# Fitting a helical minibinder to a Leptospira MerR protein

How do you cover an oily patch on a helical protein while also satisfying the charges around its rim? That was the problem posed by this MerR HTH family regulatory protein from Leptospira. Hydrophobic side chains have to fit closely, and polar ones need partners to repay the cost of shedding water. All the structures and binding outcomes here came from computation, and none was measured experimentally.

Target sequence: MLIGEFSRKSKLTREAIRFYEKEGLLVGTRKDNNYREYSEKDIRVVQFIASLKELGFTLPEIKNILDLYNSEQKCKDVQRKLEKNLENIENKLTTLKNVKENLLKSIKECEENPDKKSCNIIAKILL

Starting binder, 65 residues: SKLSKDELFDAMFSVVQMMKPLLKALYKEVEESGKNVKKRKRRVKREVKGRASSMLMQLFEMANN

Here is the predicted structure of the unmutated complex.
């Protein structure tokens, strides 16, 4: 829903909504550069904030509560990214290991061939 | 035993919504008594806030198990 409907349903002024976004209490979904879209979940988040204020929680305290709630999802996203990077590193290590083994094999072939001019590596490169 | 993110929010929402009418009922009892109303309301609000905070922290501990 757009900010007009969201303002009516949340019972917040547009100024209050912008303040909550600025403070990181709300995150609207961007559809275009000119418009933000809000969900039914965002209405419940606003109701949660309003209820905490009624109980005497300060805005910094409310932000801490919401940050703790959100941190589980952020941790899972970071973990997934780190696991992807680890997989990429393991793939590179496997490739380097194969190159190393091929080099060691080529060195052994040169050592086992007393005629250095006929070394398989040199022959493949020069021919 | 782990709560989904939506289940966690629903539980947190439920805790806070339960504490609102409790606070209002306690305020009404203090007002009807007429004794030290302002001071007693502050104490009641502090106790309700403390209980709500404790219950919210317990939910975060459950969500991490």
């Amino acid at each position: 829903m757009l900010i007009g409907e969201f303002s009516r349903k949340s019972k917040l002024t547009r100024e209050a909504i912008r303040f909550y976004e600025k403070e990181g209490l709300l995150v609207g979904t961007r559809k275009d550069n000119n418009y933000r879209e809000y969900s039914e979940k965002d209405i419940r988040v606003v109701q949660f904030i309003a209820s905490l204020k009624e109980l005497g929680f300060t805005l910094p305290e409310i932000k801490n509560i919401l940050d703790l709630y959100n941190s589980e999802q952020k941790c899972k996203d970071v973990q997934r990214k780190l696991e992807k990077n680890l997989e990429n590193i393991e793939n590179k290590l496997t490739t380097l290991k194969n190159v190393k083994e091929n080099l060691l094999k080529s060195i052994k072939e040169c050592e086992e061939n007393p005629d250095k001019k006929s070394c398989n590596i040199i022959a493949k490169i020069l021919l | 035993s782990k709560l989904s993110k939506d289940e966690l929010f629903d539980a947190m929402f439920s805790v806070v919504q339960m504490m609102k009418p409790l606070l209002k009922a306690l305020y009404k009892e203090v007002e009807e008594s007429g004794k030290n109303v302002k001071k007693r309301k502050r104490r009641v609000k502090r106790e309700v806030k403390g209980r709500a905070s404790s219950m919210l922290m317990q939910l975060f501990e459950m969500a991490n198990n």

The binder's first helix laid F9, M12, F13 and V16 around target F48, while its second reached target F57, I65 and L68. Target K41, R44, E54 and E61 supplied the charged rim. Each variant was compared with the reference, meaning the best design up to that point, initially the starting binder. All mutations were in the binder.

## 1. K20R, K49R, L56A, F60L

With these mutations in place, the binder was predicted to bind far worse. Binder K20 and K49 had formed salt bridges with target E54 and E61, L56 had grazed target L52 and I65, and F60 had rested against target I65, L68 and Y69. Arginine kept the charges but changed their shape, while both hydrophobic residues shrank. The variant could not be placed reliably, so its new contacts were unknown.

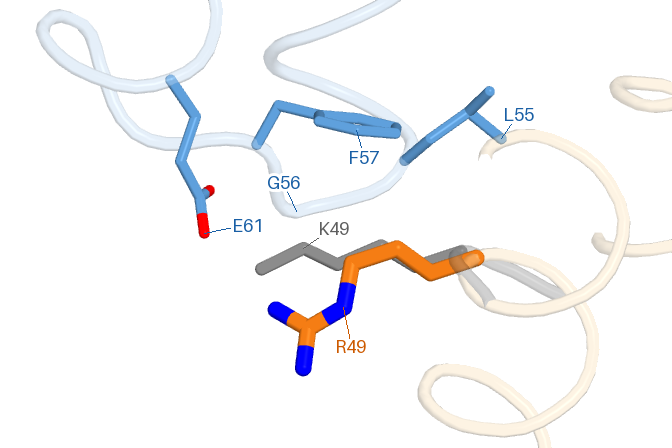
K49R near target L55, G56, F57 and E61, overlaid on the earlier pose, with the old side chain gray, the new one orange and target residues blue. In every panel, a dashed line is a polar contact in that particular model; the text follows the consensus of the predictions, so the two can differ.

## 2. F13I, K20Y, L56I, M57L

This variant's predicted binding fell far short of the reference, with no dependable binding geometry. Binder F13 had lain against target R44, Q47 and F48, and M57 against target L68. Their replacements stayed hydrophobic, but branched side chains fill space differently from a flat ring or a flexible methionine. K20Y also removed the charge facing target E54.

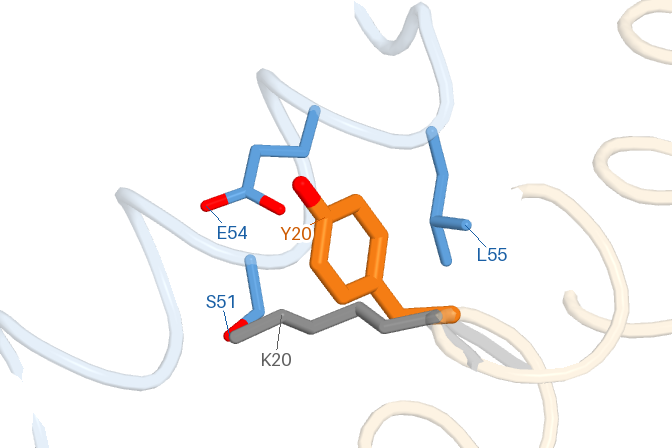
K20Y near target S51, E54 and L55, overlaid on the earlier pose.

## 3. K5L, F9I, Q17R, F60I

Under these mutations, computed affinity dropped sharply. Binder F9 had nestled among target K41, R44, V45, F48 and Y69, with K5 and F60 also touching Y69, and Q17 had hydrogen-bonded to target S51. Changing several neighbors of Y69 at once may have loosened that end of the interface, although the structure was too uncertain to show it.

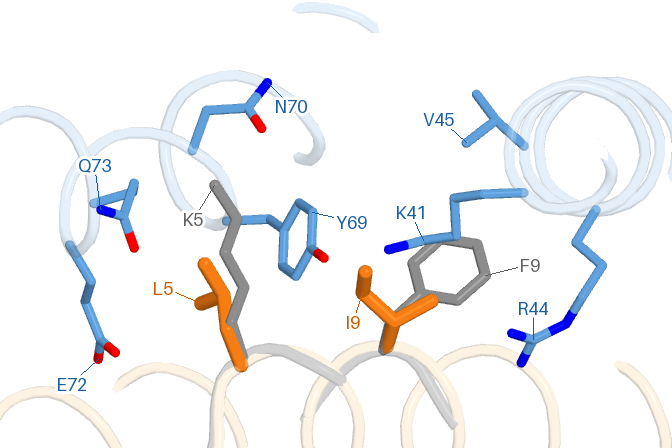
F9I and K5L near target K41, R44, V45 and Y69, overlaid on the earlier pose.

## 4. K5E, D6M, K24R, L56A

The variant showed much poorer predicted binding and no trustworthy placement. Methionine could not replace binder D6's salt bridge to target K41, and K5E reversed a charge beside target Y69 and Q73. Binder K24 and L56 had made only glancing contacts. No mutation could be blamed individually.

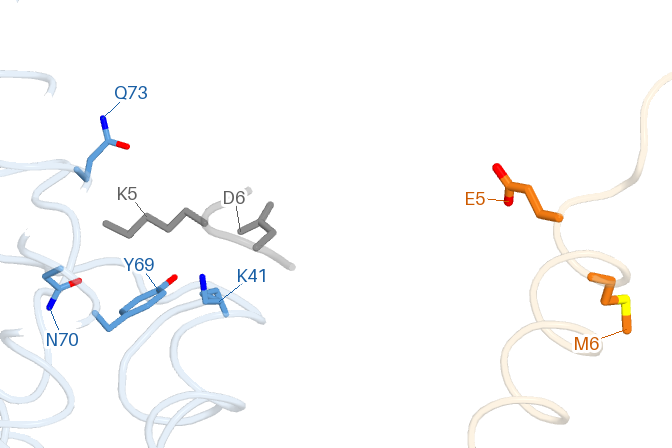
K5E and D6M near target K41, Y69, N70 and Q73, overlaid on the earlier pose.

## 5. K5G, D10E, L56K, A63G

With this set, the binder was expected to bind far worse, and its position was unresolved. D10E lengthened the acid that had paired with target R44, while L56K put a charge near hydrophobic target L52 and I65. Glycine at binder positions 5 and 63 might also have destabilized both helices.

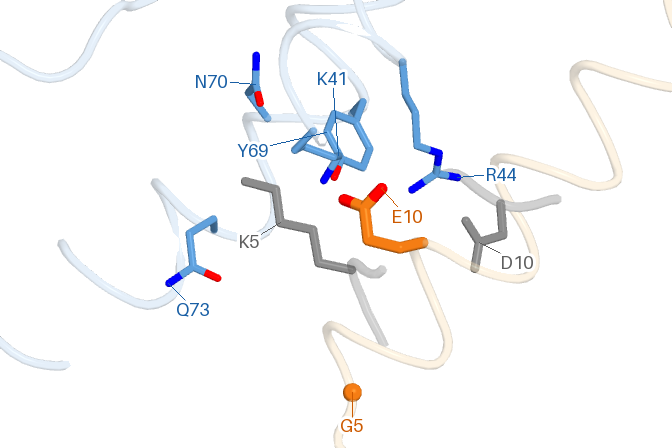
K5G and D10E near target K41, R44, Y69 and Q73, overlaid on the earlier pose.

## 6. F9Q, D10E, Q17N

Predicted binding badly underperformed the reference. Glutamine replaced the binder ring that had sat against target V45, F48 and Y69, while the partners of target R44 and S51 changed length. Losing the aromatic surface was a plausible cause, but no reliable complex emerged to check it against.

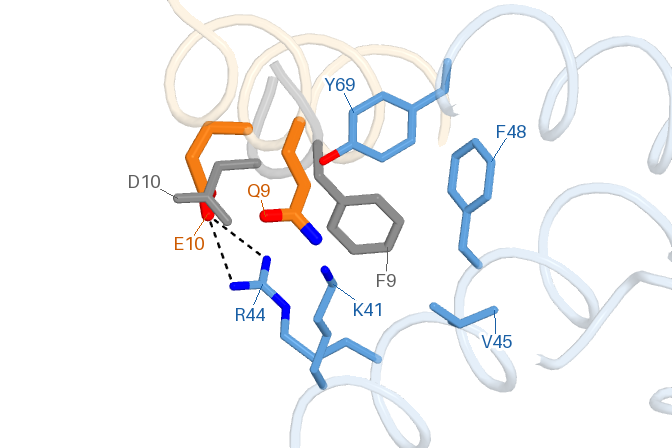
F9Q and D10E with target K41, R44, V45, F48 and Y69.

## 7. K5R, F9D, K45A, K49Y

Modelled affinity moved steeply downward, again without a credible arrangement. F9D put an acid into a largely hydrophobic niche, and K45A shortened a side chain that had touched target L55. Binder K49 had paired with target E61, hydrogen-bonded to the G56 backbone and leaned on F57. Tyrosine could not supply its charge.

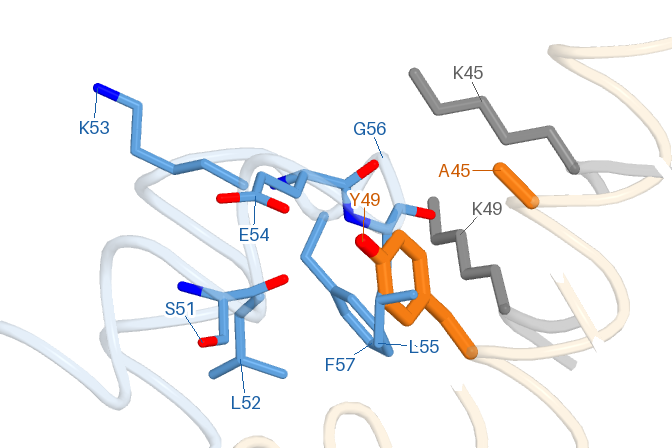
K49Y and K45A near target E54, L55, G56 and F57, overlaid on the earlier pose.

## 8. Q17N, K20Y, K49Q, S53V

This variant showed far poorer computed binding, in a shifted pose. Binder N17 kept the hydrogen bond to target S51, and V53 still touched target F57. Y20 hydrogen-bonded to target E54, and Q49 to the backbone of target L55 and G56, but both lysine salt bridges were gone.

Binder K45, A52 and M57 also lost their packing, though V16 and L56 gained some. My inference was that neutral hydrogen bonds made poor substitutes for the charge pairs, although the shift complicated that reading.

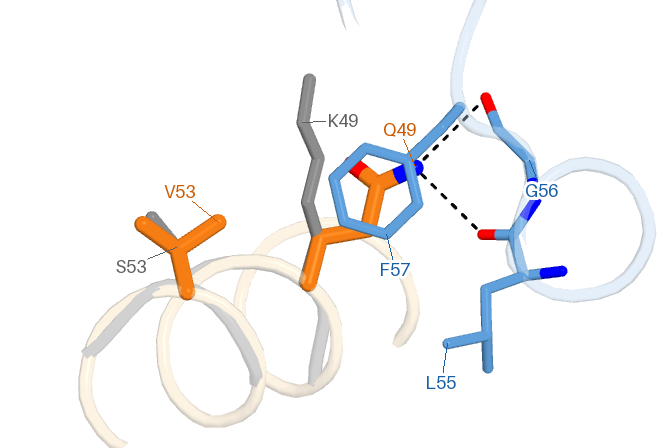
K49Q and S53V with target L55, G56 and F57, the old binder overlaid on the new pose.

## 9. D6Y, K20L, K49F, F60L

With these changes, the binder was predicted to bind much worse and could not be docked convincingly. Binder D6, K20 and K49 had paired with target K41, E54 and E61, respectively, and all became uncharged. Stranding those rim charges seemed a likely cost. Any effect of F60L could not be separated out.

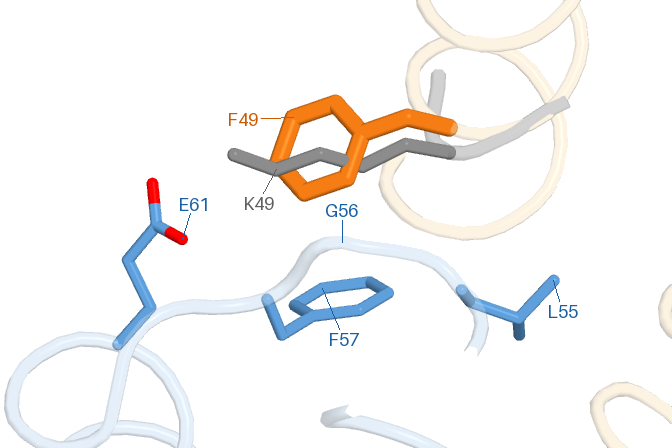
K49F with target L55, G56, F57 and E61.

## 10. K2N, V16A, K45Q

Predicted binding roughly paralleled the reference. Binder A16 kept valine's contact with target F48 but no longer reached S51 or L52. Q45 touched target G56 as well as L55, and position 2 stayed off the interface. Binder K20 and K49 lost hydrogen bonds while K20 and L56 gained packing, so small changes may have cancelled. The mutations were not kept.

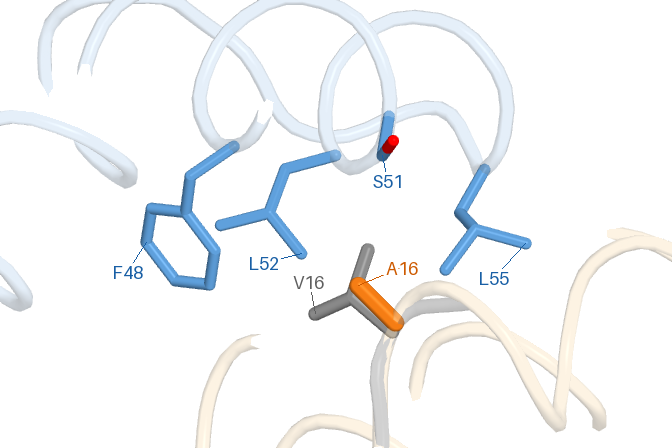
V16A with target F48, S51, L52 and L55, the old binder overlaid on the new pose.

## 11. V16A, V30I, K45Q

Under this combination, computed affinity hardly moved. The pose shifted, but binder A16 and Q45 made the same contacts as in variant 10, and I30, like the valine before it, had no steady target partner. The V16A and K45Q pair thus looked tolerated, and the starting binder remained the reference.

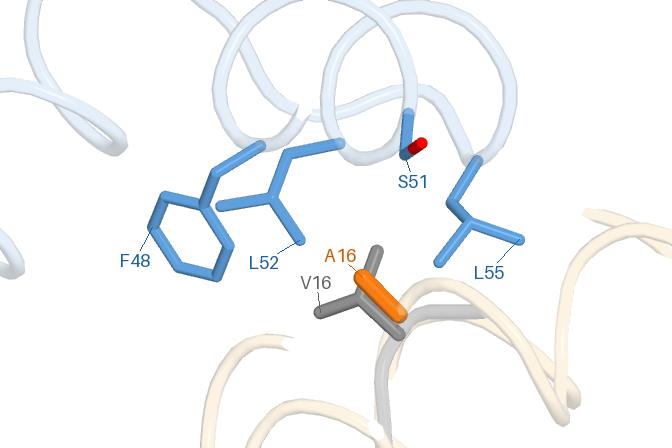
V16A with target F48, S51, L52 and L55.

## 12. L23I, V48A, K49R, A52Y

The variant showed much poorer predicted binding, with no settled placement. Binder L23 and, faintly, V48 had touched target L55, while K49 and A52 lay against target F57. Tyrosine and arginine both added bulk beside that target loop, so crowding was one possible explanation.

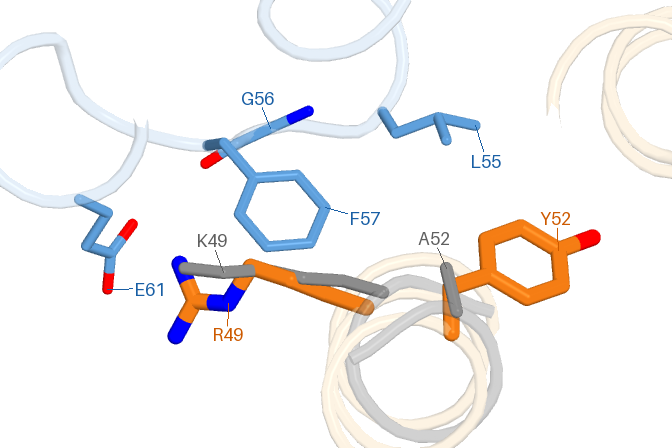
K49R and A52Y near target L55, G56, F57 and E61, overlaid on the earlier pose.

## 13. K20Q, K49W, F60Y

With these mutations, the binder was expected to bind far worse. The lysines serving target E54 and E61 were again neutralized, and F60Y added a hydroxyl near target I65, L68 and Y69. The new contacts were unresolved, but the result fit the suspected need for those positive charges.

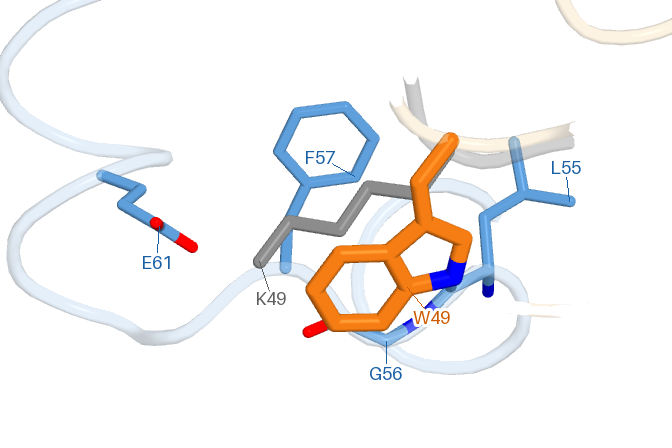
K49W near target L55, G56, F57 and E61, overlaid on the earlier pose.

## 14. V16A, K45Q, S53L, F60L

This variant's predicted binding outperformed the reference. Binder L53 reached target I65 as well as F57, while the smaller L60 gave up I65 but kept L68 and Y69. In the shifted pose, binder L56 settled against target F48 and L52. A16 touched only target F48, Q45 gained a hydrogen bond to the target E54 backbone, and K20 lost its bond to target S51.

Since V16A and K45Q had looked neutral earlier, the gain plausibly involved hydrophobic repacking by S53L, F60L or both. All four mutations were carried into the new reference.

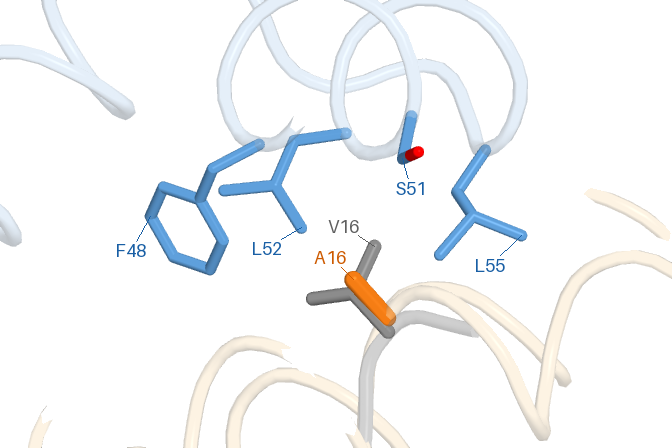
V16A with target F48, S51, L52 and L55, the old binder overlaid on the new pose.

## 15. F9W, M12L, R51V, L53W

Under these mutations, modelled affinity moved downward. Binder W9 reached target L66 but lost K41, while L12 and W53 kept their predecessors' partners. As the pose shifted, binder V51 met target K92, and binder E29 paired with target K100. However, the salt bridge from binder D6 to target K41 broke, and binder L56 left target F48. The bulky tryptophans may have pushed the helices out of a better fit.

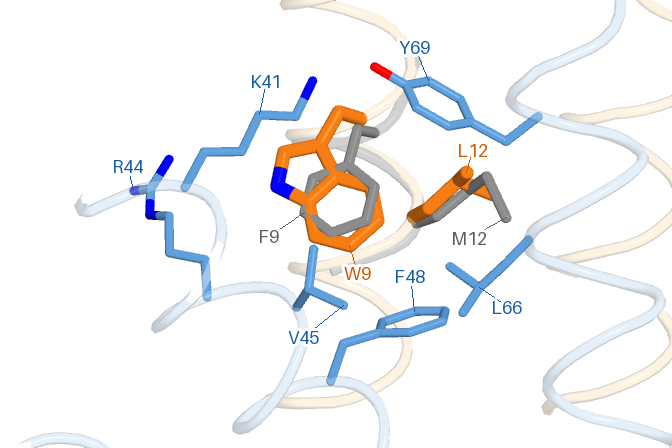
F9W and M12L with target K41, R44, V45, F48, L66 and Y69, the old binder overlaid on the new pose.

## 16. K2N, K35V, R43E

The variant showed essentially unchanged predicted binding. None of these binder positions touched the target steadily before or after, which probably explained why even a charge reversal passed unnoticed. Binder M57 picked up a contact with target L82, but variant 14 stayed the reference.

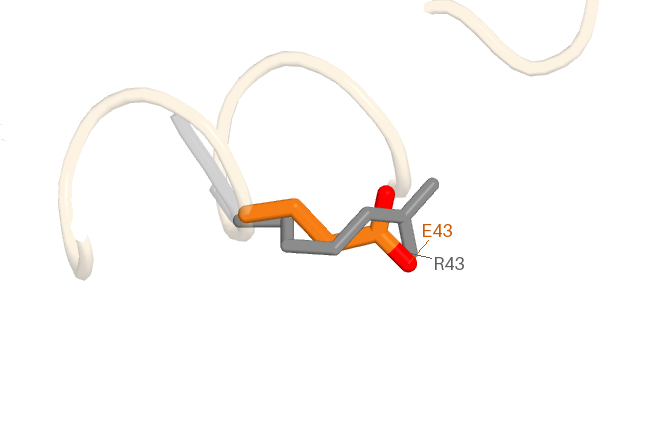
R43E, with the old binder overlaid on the new pose and no target residue close enough to draw.

## 17. K24R, L26K, K35V

With these mutations in place, the binder was predicted to bind better, and all three were kept. Binder K24 had only brushed target E54, whereas the longer arginine formed a salt bridge with it. Binder K20 also regained its hydrogen bond to target S51. K26 and V35 made no steady target contacts.

The salt bridge was the most direct explanation, though L26K could have helped indirectly. K24R had also appeared in the much weaker variant 4, so it evidently did not guarantee a gain.

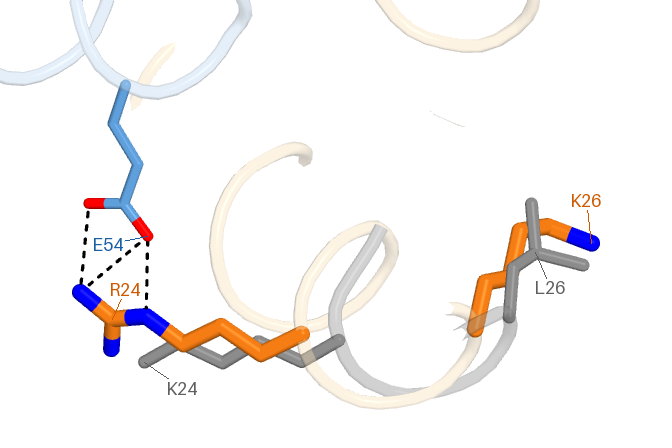
K24R and L26K with target E54.

## What this target wanted from a binder

Variant 17 was the best design overall, with a confidently modelled interface and far better predicted binding than the start. It carried V16A, K24R, L26K, K35V, K45Q, S53L and F60L.

Final binder: SKLSKDELFDAMFSVAQMMKPLLRAKYKEVEESGVNVKKRKRRVQREVKGRALSMLMQLLEMANN

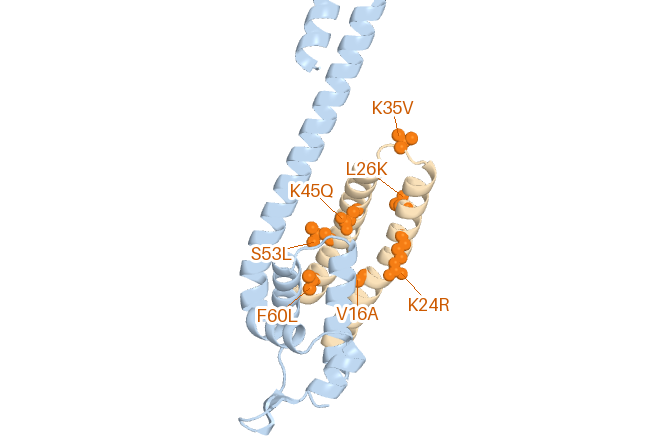
The final complex, with the target pale blue, the binder pale orange and side chains that differ from the start as orange spheres.

The predictions favored a hydrophobic center with binder F9, M12 and F13 around target F48, and alanine sufficed at position 16. Binder M19 and L23 covered target L55. On the second helix, leucines suited positions 53, 56 and 60, facing target F57, the F48/L52 patch and the L68/Y69 patch, respectively.

At the rim, they favored acids at binder 6 and 10 for target K41 and R44, lysine at 49 for target E61, and K20 and R24 beside target E54. Binder Q17 and Q45 supplied hydrogen bonds to target S51 and the E54 backbone.

The changes to avoid were stripping those charges, putting polar residues at position 9 and overfilling the center. Every variant that replaced binder K5, F9, K20, K49 or L56 was predicted to bind worse, even with conservative substitutions. Those mutations always came in groups, so the pattern was a reason for caution rather than proof that each residue was essential.